Nanobody variants against an S4 domain protein

The chemical problem at this site is that charged side chains sit among small hydrophobic patches, so a binder has to cover the nonpolar surface while compensating any charges it shields from water. The target is an RNA-binding S4 domain-containing protein from an Opitutae bacterium, and the binder is a 121-residue nanobody. All structures and binding effects here are inferred by computation, not observed in experiments.

Target sequence: MSLDKVRVDRWLWSVRAYKTRSLATDACKRNWVSVNGNPVKPSREIKCGDLVLFKLGPLKKEVKVVQLLEKRVSAKLVEDYMVDLTPKAAYEEAEKERRILPSVPFGQRLSKGKPSKKERREIEEFFYNHEE

Starting nanobody: QVQLVESGGGLVQAGGSLRLSCAASGFTVSTQSMHWYRQAPGKEREWVAAITEKKNRKHYADSVKGRFTISRDNAKNTVYLQMNSLKPEDTAVYYCNVDISEESGVRVGYWGQGTQVTVSS

Structure prediction before any mutation:
């Protein structure tokens, strides 16, 4: 049996965009989540083909839904459910904001252009609370 | 300039097959995720299939799994949708789609004009 609808907050938690269901719900309530260009309530049902934007601090991620789910999956499986369309400039913008916030755990001045793979991981862990 | 041109639609009897083509210009199909959508009369446009950049991952709507196959030919800069075991419910205008980031960071969706597929019972 396959899903034909799922709440956006549950889907975001399921693909590990937010660490907990409560954080995903709160993100929607704060207008951090948009579906097809419109901020949405946590209960908004999404379908495959929808474009979902969500914020993690200064990082604005953009993904297209390609498979629905309602249970959280391991990080290795996330790309089976969404296509990451986030522009590289969004990671650069988040790195810029991280430098302004010296309480970031790796609080270095990182002003040398594009963030490295390590720096992207550090930004993601600081704002995303990823569980690997 | 980004352009997408669909072709290969037509009238076919139920159980038949068609192959749709989406010729792309203004970008390279291997660098982007490419999608097929369809819209039946009186219905919302629905997502059908996707092929992701570089990893050749393919995704399908449940209504078409096992019957449709998305593929691409990088040399021809073209994406295909092979449609087998067609049903009257597959009758729709089929659209090719790509979402590309502009310099401003704004993502822009590009669509072709569509190709009509009509499946008679």
């Amino acid at each position: 049996m396959s899903l034909d609808k799922v709440r956006v907050d549950r889907w975001l938690w399921s693909v590990r965009a937010y660490k907990t269901r409560s954080l995903a719900t709160d993100a929607c309530k704060r207008n951090w989540v948009s579906v097809n260009g419109n901020p949405v309530k946590p209960s908004r049902e999404i379908k495959c083909g929808d474009l979902v934007l969500f914020k993690l601090g200064p990082l604005k991620k953009e993904v297209k839904v390609v498979q629905l789910l309602e249970k959280r999956v391991s990080a290795k499986l996330v790309e089976d459910y969404m296509v990451d369309l986030t522009p590289k400039a969004a990671y650069e913008e988040a790195e810029k904001e991280r430098r302004i916030l010296p309480s970031v755990p790796f609080g270095q001045r990182l002003s040398k252009g594009k963030p490295s793979k390590k720096e992207r991981r550090e930004i993601e862990e600081f704002f995303y609370n990823h569980e690997e | 300039q980004v352009q997408l041109v669909e072709s290969g639609g037509g009238l076919v009897q139920a159980g038949g097959s068609l192959r749709l083509s989406c010729a792309a210009s203004g970008f390279t199909v291997s660098t982007q995720s490419m999608h097929w959508y369809r819209q039946a009369p009186g219905k919302e446009r629905e997502w059908v299939a996707a092929i992701t950049e570089k990893k050749n991952r393919k995704h399908y709507a449940d209504s078409v799994k096992g019957r449709f196959t998305i593929s691409r030919d990088n040399a021809k800069n073209t994406v295909y949708l092979q449609m087998n075991s067609l049903k009257p419910e597959d009758t729709a205008v089929y659209y090719c789609n790509v979402d590309i980031s502009e310099e401003s960071g704004v993502r822009v969706g590009y669509w072709g004009q569509g190709t009509q597929v009509t499946v008679s019972s």

Numbering runs sequentially along each chain, without an antibody scheme. Each mutant is compared with the parent sequence, meaning the best design up to that point, and every replacement is in the binder.

The first mutant combines H59V in CDR2 with R107I in CDR3. His59 rests against target Val66 and Asp80. Arg107 lies across target Leu51 and Leu85, forms a salt bridge with Glu62 and hydrogen-bonds to the Leu85 backbone. Modeling suggests that, with these replacements, the binder loses a great deal of affinity. No reliable bound arrangement emerges. Two branched hydrocarbons cannot reproduce the polar interactions, which is a likely cause, though the effect cannot be divided between them.

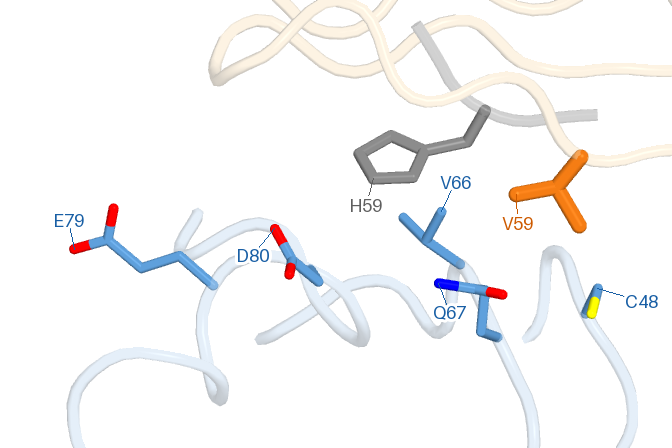
H59V near target Cys48, Val66, Gln67, Glu79 and Asp80, with the old side chain gray, the new one orange and target residues blue. These views use one predicted model apiece and draw its polar contacts as dashes; only those that persist from model to model count as bonds in the text.

Next come T52S in CDR2 and G109S in CDR3. Thr52 leans on target Val83, while Gly109 has no lasting contact. Predicted binding after the pair is stronger, and this mutant becomes the parent sequence. Ser52 only grazes Val83 and Ser109 finds no steady partner, but binder Lys65 gains a hydrogen bond to target Gln67. The local contacts do not explain the gain, and neither replacement can be credited alone.

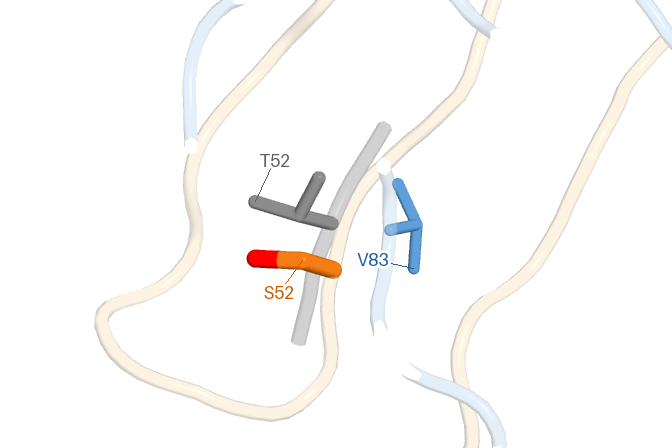
T52S beside target Val83.

K55N changes a CDR2 lysine that, in this parent, just brushes target Glu79. According to the structural model, the replacement leaves binding essentially unaffected, so Lys55 stays. Asn55 is equally marginal against Glu79, suggesting that the positive charge here contributes little.

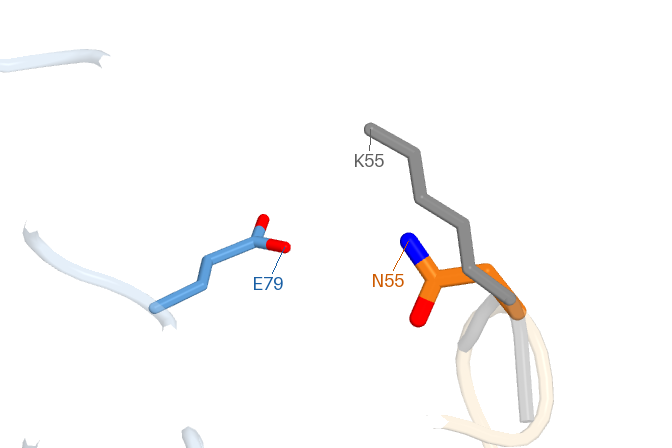
K55N beside target Glu79.

D99A acts on the CDR3 aspartate that forms a salt bridge with target Lys64. Given this replacement, the model expects greatly diminished binding. It cannot place the nanobody with any confidence. Binder His35, Tyr37 and Asn97 also gather around that lysine, so removing the carboxylate probably leaves a partly enclosed positive charge without its counter-charge.

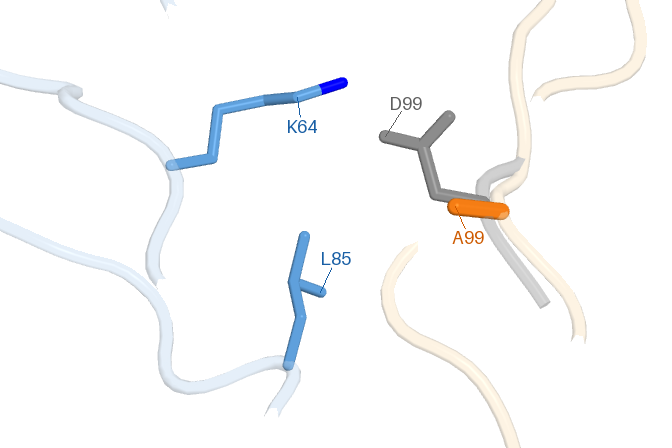
D99A laid onto the parent's pose, with target Lys64 and Leu85.

N97Q and S101Y both fall in CDR3, where Asn97 hydrogen-bonds to target Lys64 and Ser101 touches target Pro87. The pair improves predicted affinity and is carried forward. Gln97 keeps the bond to Lys64, while Tyr101 lies against both Pro87 and target Glu62 and hydrogen-bonds to the latter. Binder Asp99 also picks up contact with target Leu85. Fuller coverage around the proline plausibly helps, although the longer amide at 97 may contribute too.

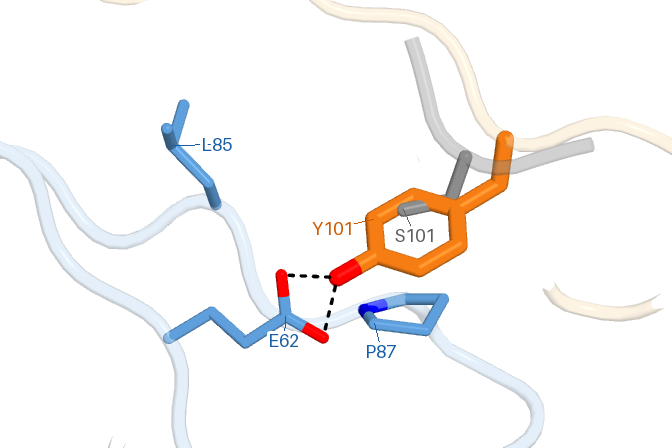
S101Y with target Glu62, Leu85 and Pro87.

D99E lengthens the acid that pairs with target Lys64 and now touches Leu85. The replacement is computed to be roughly neutral for binding, and the parent sequence keeps Asp99. Glu99 preserves both interactions and also reaches target Leu51. Set beside the alanine result, this suggests that the charge matters more than the exact reach.

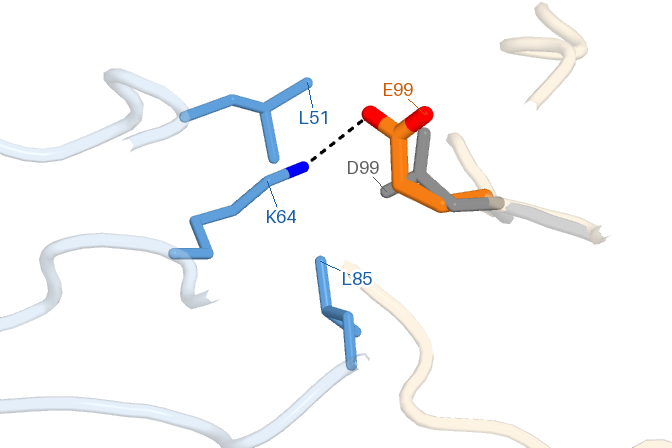
D99E with target Leu51, Lys64 and Leu85.

K55R returns to the CDR2 lysine that skims target Glu79. Modeling suggests that the binder retains about the same affinity, and the replacement is not adopted. Arg55 does form a salt bridge with Glu79. An ion pair at the edge of an interface may only just repay the cost of displacing water, which would fit the similar showing of lysine, asparagine and arginine.

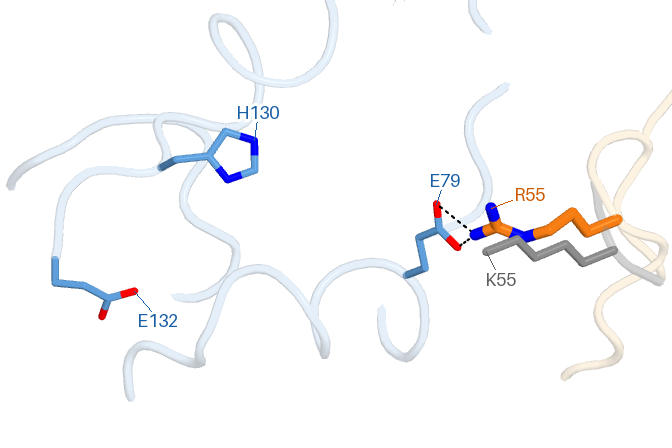
K55R with target Glu79, His130 and Glu132.

S52A and R57F are paired in CDR2. Ser52 scarcely meets target Val83, whereas Arg57 lies along Glu79 and forms salt bridges with both Glu79 and Asp80 on a target helix. Predicted binding after these replacements is much weaker. Ala52 settles against Val83 and Phe57 still touches Glu79, but the salt bridges are gone, and binder Tyr101 loses its packing against target Glu62. An uncharged ring facing two acids is the likelier problem, though it is not tested separately.

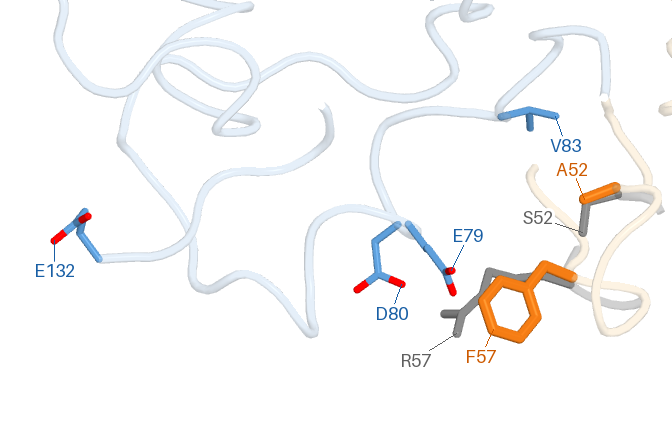
R57F and S52A with target Glu79, Asp80, Val83 and Glu132.

Y101L replaces the CDR3 tyrosine that covers target Pro87 and Glu62 and hydrogen-bonds to that glutamate. According to the structural model, it increases binding, and Leu101 joins the parent sequence. Leucine keeps only the Pro87 contact, while binder Arg107 recovers the packing and backbone hydrogen bond with target Leu85 seen in the starting design. A medium-sized hydrophobe may suit the proline ring while leaving the arginine room to settle. The tyrosine's hydrogen bond appears dispensable.

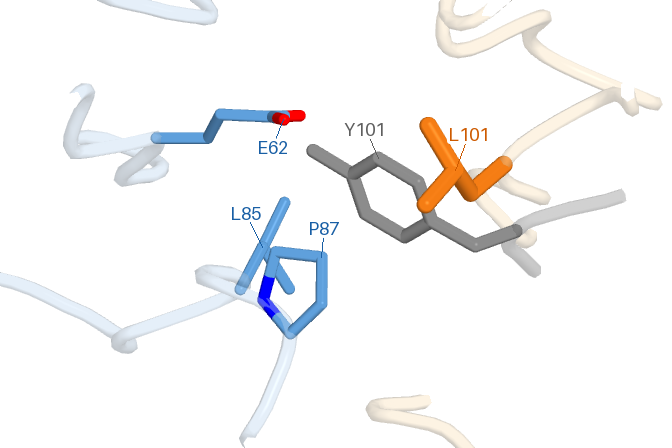
Y101L with target Glu62, Leu85 and Pro87.

R57Q and H59S alter two CDR2 neighbors, the arginine bridging target Glu79 and Asp80 and the histidine resting on target Val66 and Asp80. Given both replacements, the model expects sharply diminished binding. No dependable complex is predicted. Glutamine lacks the charge and serine lacks the ring's surface, so polarity alone seems insufficient on this side of the interface.

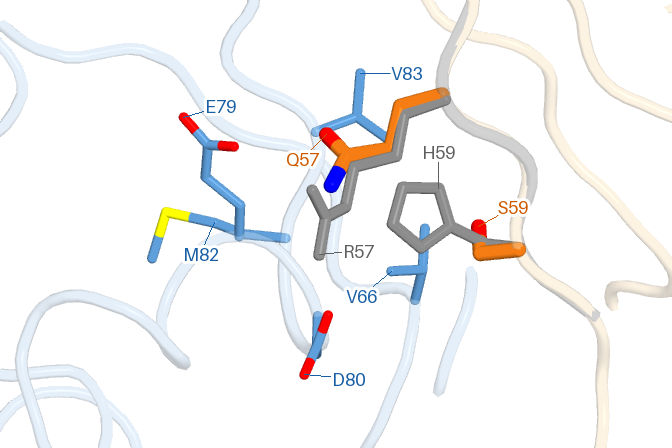
R57Q and H59S laid onto the parent's pose, with target Val66, Glu79, Asp80, Met82 and Val83.

Another mutant combines S52L, at the serine that grazes target Val83, with R57N, at the arginine paired with the helix acids. This combination weakens predicted affinity by a wide margin. Leu52 makes contact with Val83, but Asn57 hardly reaches target Asp80. Elsewhere, binder Ser33 meets Val83, binder Lys54 pairs with target Glu79, and binder His59 touches target Gln67. These additions apparently cannot make up for the arginine's salt bridges, although leucine's bulk may carry its own cost.

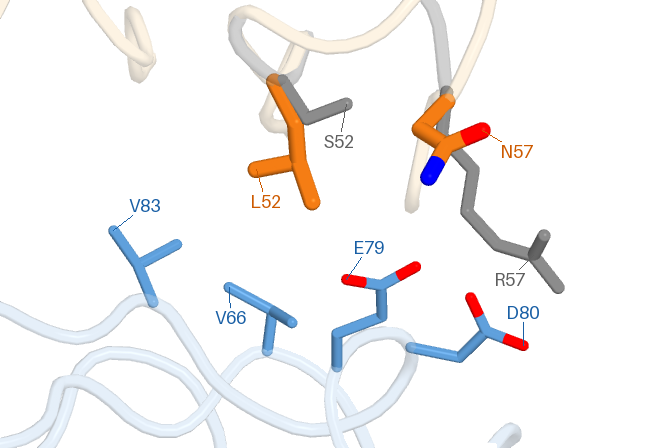
S52L and R57N with target Val66, Glu79, Asp80 and Val83, the parent laid onto the new pose.

S52R and L101F enlarge the serine near target Val83 and the leucine on target Pro87. The pair is predicted to be strongly unfavorable for binding. Arg52 contacts Val83 and hydrogen-bonds to the target backbone at Glu79 and Met82, while Phe101 spreads over target Leu85, Thr86 and Pro87. However, the nanobody shifts. Its Arg57 gains packing against target Asp80, but its His35 leaves target Lys64 and its Tyr37 loses both packing and a backbone hydrogen bond at target Gly49. The larger side chains seem to win local contacts at the expense of the overall fit.

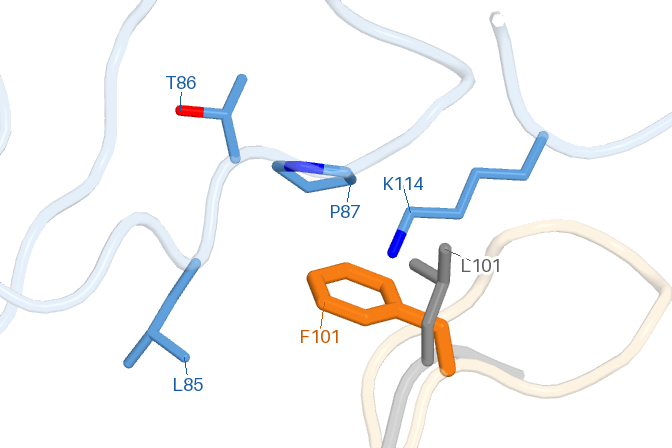
L101F with target Leu85, Thr86, Pro87 and Lys114, the parent laid onto the new pose.

S33D changes a CDR1 serine that lightly touches target Val83 and Leu85. Modeling suggests that the binder loses much of its affinity. Asp33 presses against Val83, and binder Arg107 loses contact with target Leu51. The probable cost is stripping water from a carboxylate beside hydrophobic side chains without giving it a positive partner on the target.

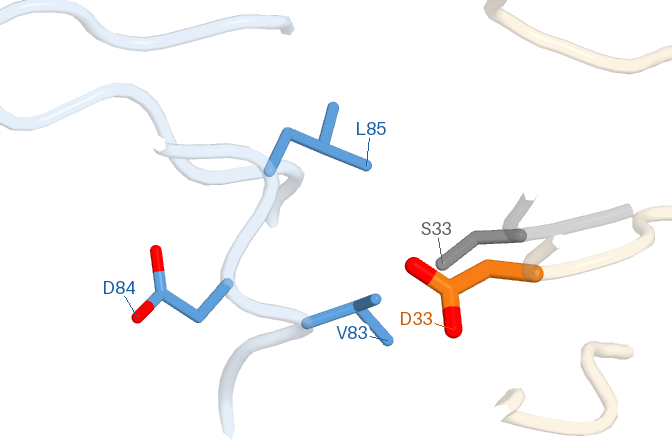
S33D with target Val83, Asp84 and Leu85.

S33Y alters the same serine beside target Val83 and Leu85, together with K54N at a CDR2 lysine with no stable target contact. Computed binding after the two replacements is far weaker. Tyr33 sits on Val83, Asn54 remains unengaged, and the nanobody moves. Binder Asp62 gains a hydrogen bond to target Ser2, but binder Tyr37 and Trp47 lose their packing on target Gly49 and Val66, respectively, and binder Arg107 loses its bond to the Leu85 backbone. The ring may be too large for the space, though an effect of K54N cannot be excluded.

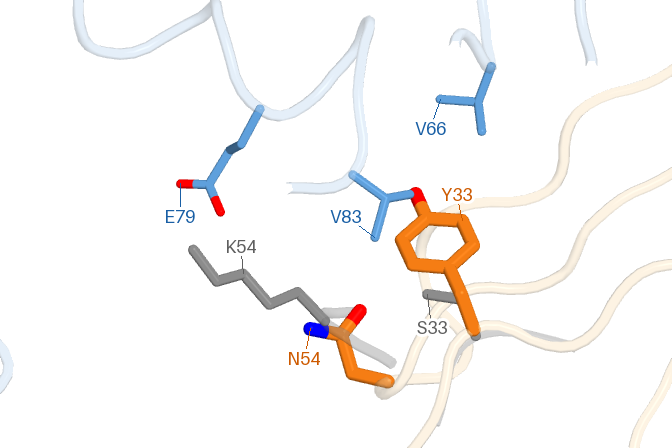
S33Y and K54N with target Val66, Glu79 and Val83, the parent laid onto the new pose.

A50R and H59K put two basic residues into CDR2. Ala50 sits just within reach of target Val66 and Val83, and His59 lies on Val66 and Asp80. According to the structural model, the pair decreases binding. Arg50 touches Val83 and hydrogen-bonds to the target's Glu79 backbone, and Lys59 forms salt bridges with Glu79 and Asp80. The nanobody is displaced, gaining some packing on target Cys48, Lys64 and Gln67, but its His35 leaves Lys64 and its Tyr37 loses the hydrogen bonds to target Gly49 and Lys64. Those lost interactions are presumably worth more than the new ion pairs.

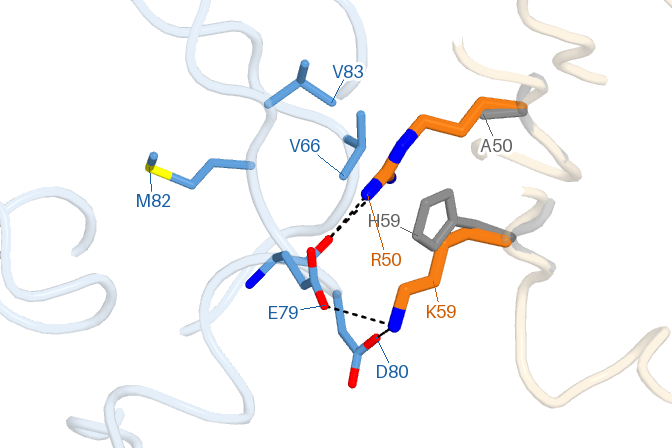
A50R and H59K with target Val66, Glu79, Asp80, Met82 and Val83, the parent laid onto the new pose.

D99W replaces the CDR3 aspartate that pairs with target Lys64 and touches Leu85. Given this replacement, the model expects severely diminished binding. It finds no convincing placement for the nanobody. Tryptophan may crowd the site, but since small alanine also fares badly and glutamate is tolerated, the missing negative charge is the simplest common explanation.

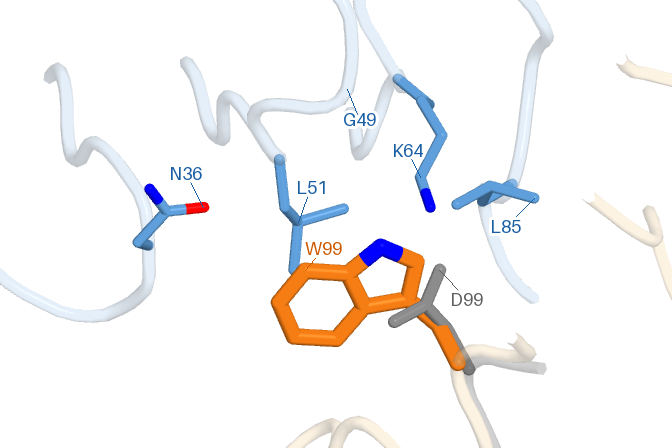
D99W with target Asn36, Gly49, Leu51, Lys64 and Leu85.

The best design of the series carries T52S, N97Q, S101L and G109S. It ranks far above the start in predicted binding, and its interface is modeled with confidence.

Final nanobody: QVQLVESGGGLVQAGGSLRLSCAASGFTVSTQSMHWYRQAPGKEREWVAAISEKKNRKHYADSVKGRFTISRDNAKNTVYLQMNSLKPEDTAVYYCQVDILEESGVRVSYWGQGTQVTVSS

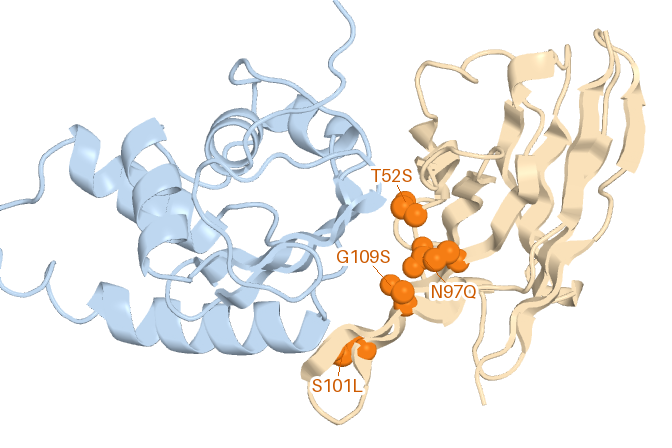
The final complex, with the target pale blue, the binder pale orange and side chains that differ from the start as orange spheres.

For this target, the predictions favor an acid at binder position 99, either Asp or Glu, facing target Lys64, with binder His35, Tyr37 and an amide at 97 around it. They also favor keeping binder Arg57 against target Glu79 and Asp80, His59 against target Val66, and Arg107 across target Glu62, Leu51 and Leu85, although those three are only changed in double mutants. The binder's framework residues Tyr37 and Trp47 cover the target surface around Gly49. At binder position 101, leucine on target Pro87 is preferred to tyrosine, while the best design keeps small side chains at 33, 50 and 52, near target Val83. Binder position 55 accepts Lys, Asn or Arg.

The predictions argue against removing the charge at binder positions 57, 99 or 107, placing an acid at 33, or adding bulk opposite target Val83. Extra contacts bring no predicted benefit here when they come with a shift that loosens binder Tyr37 from its place on target Gly49.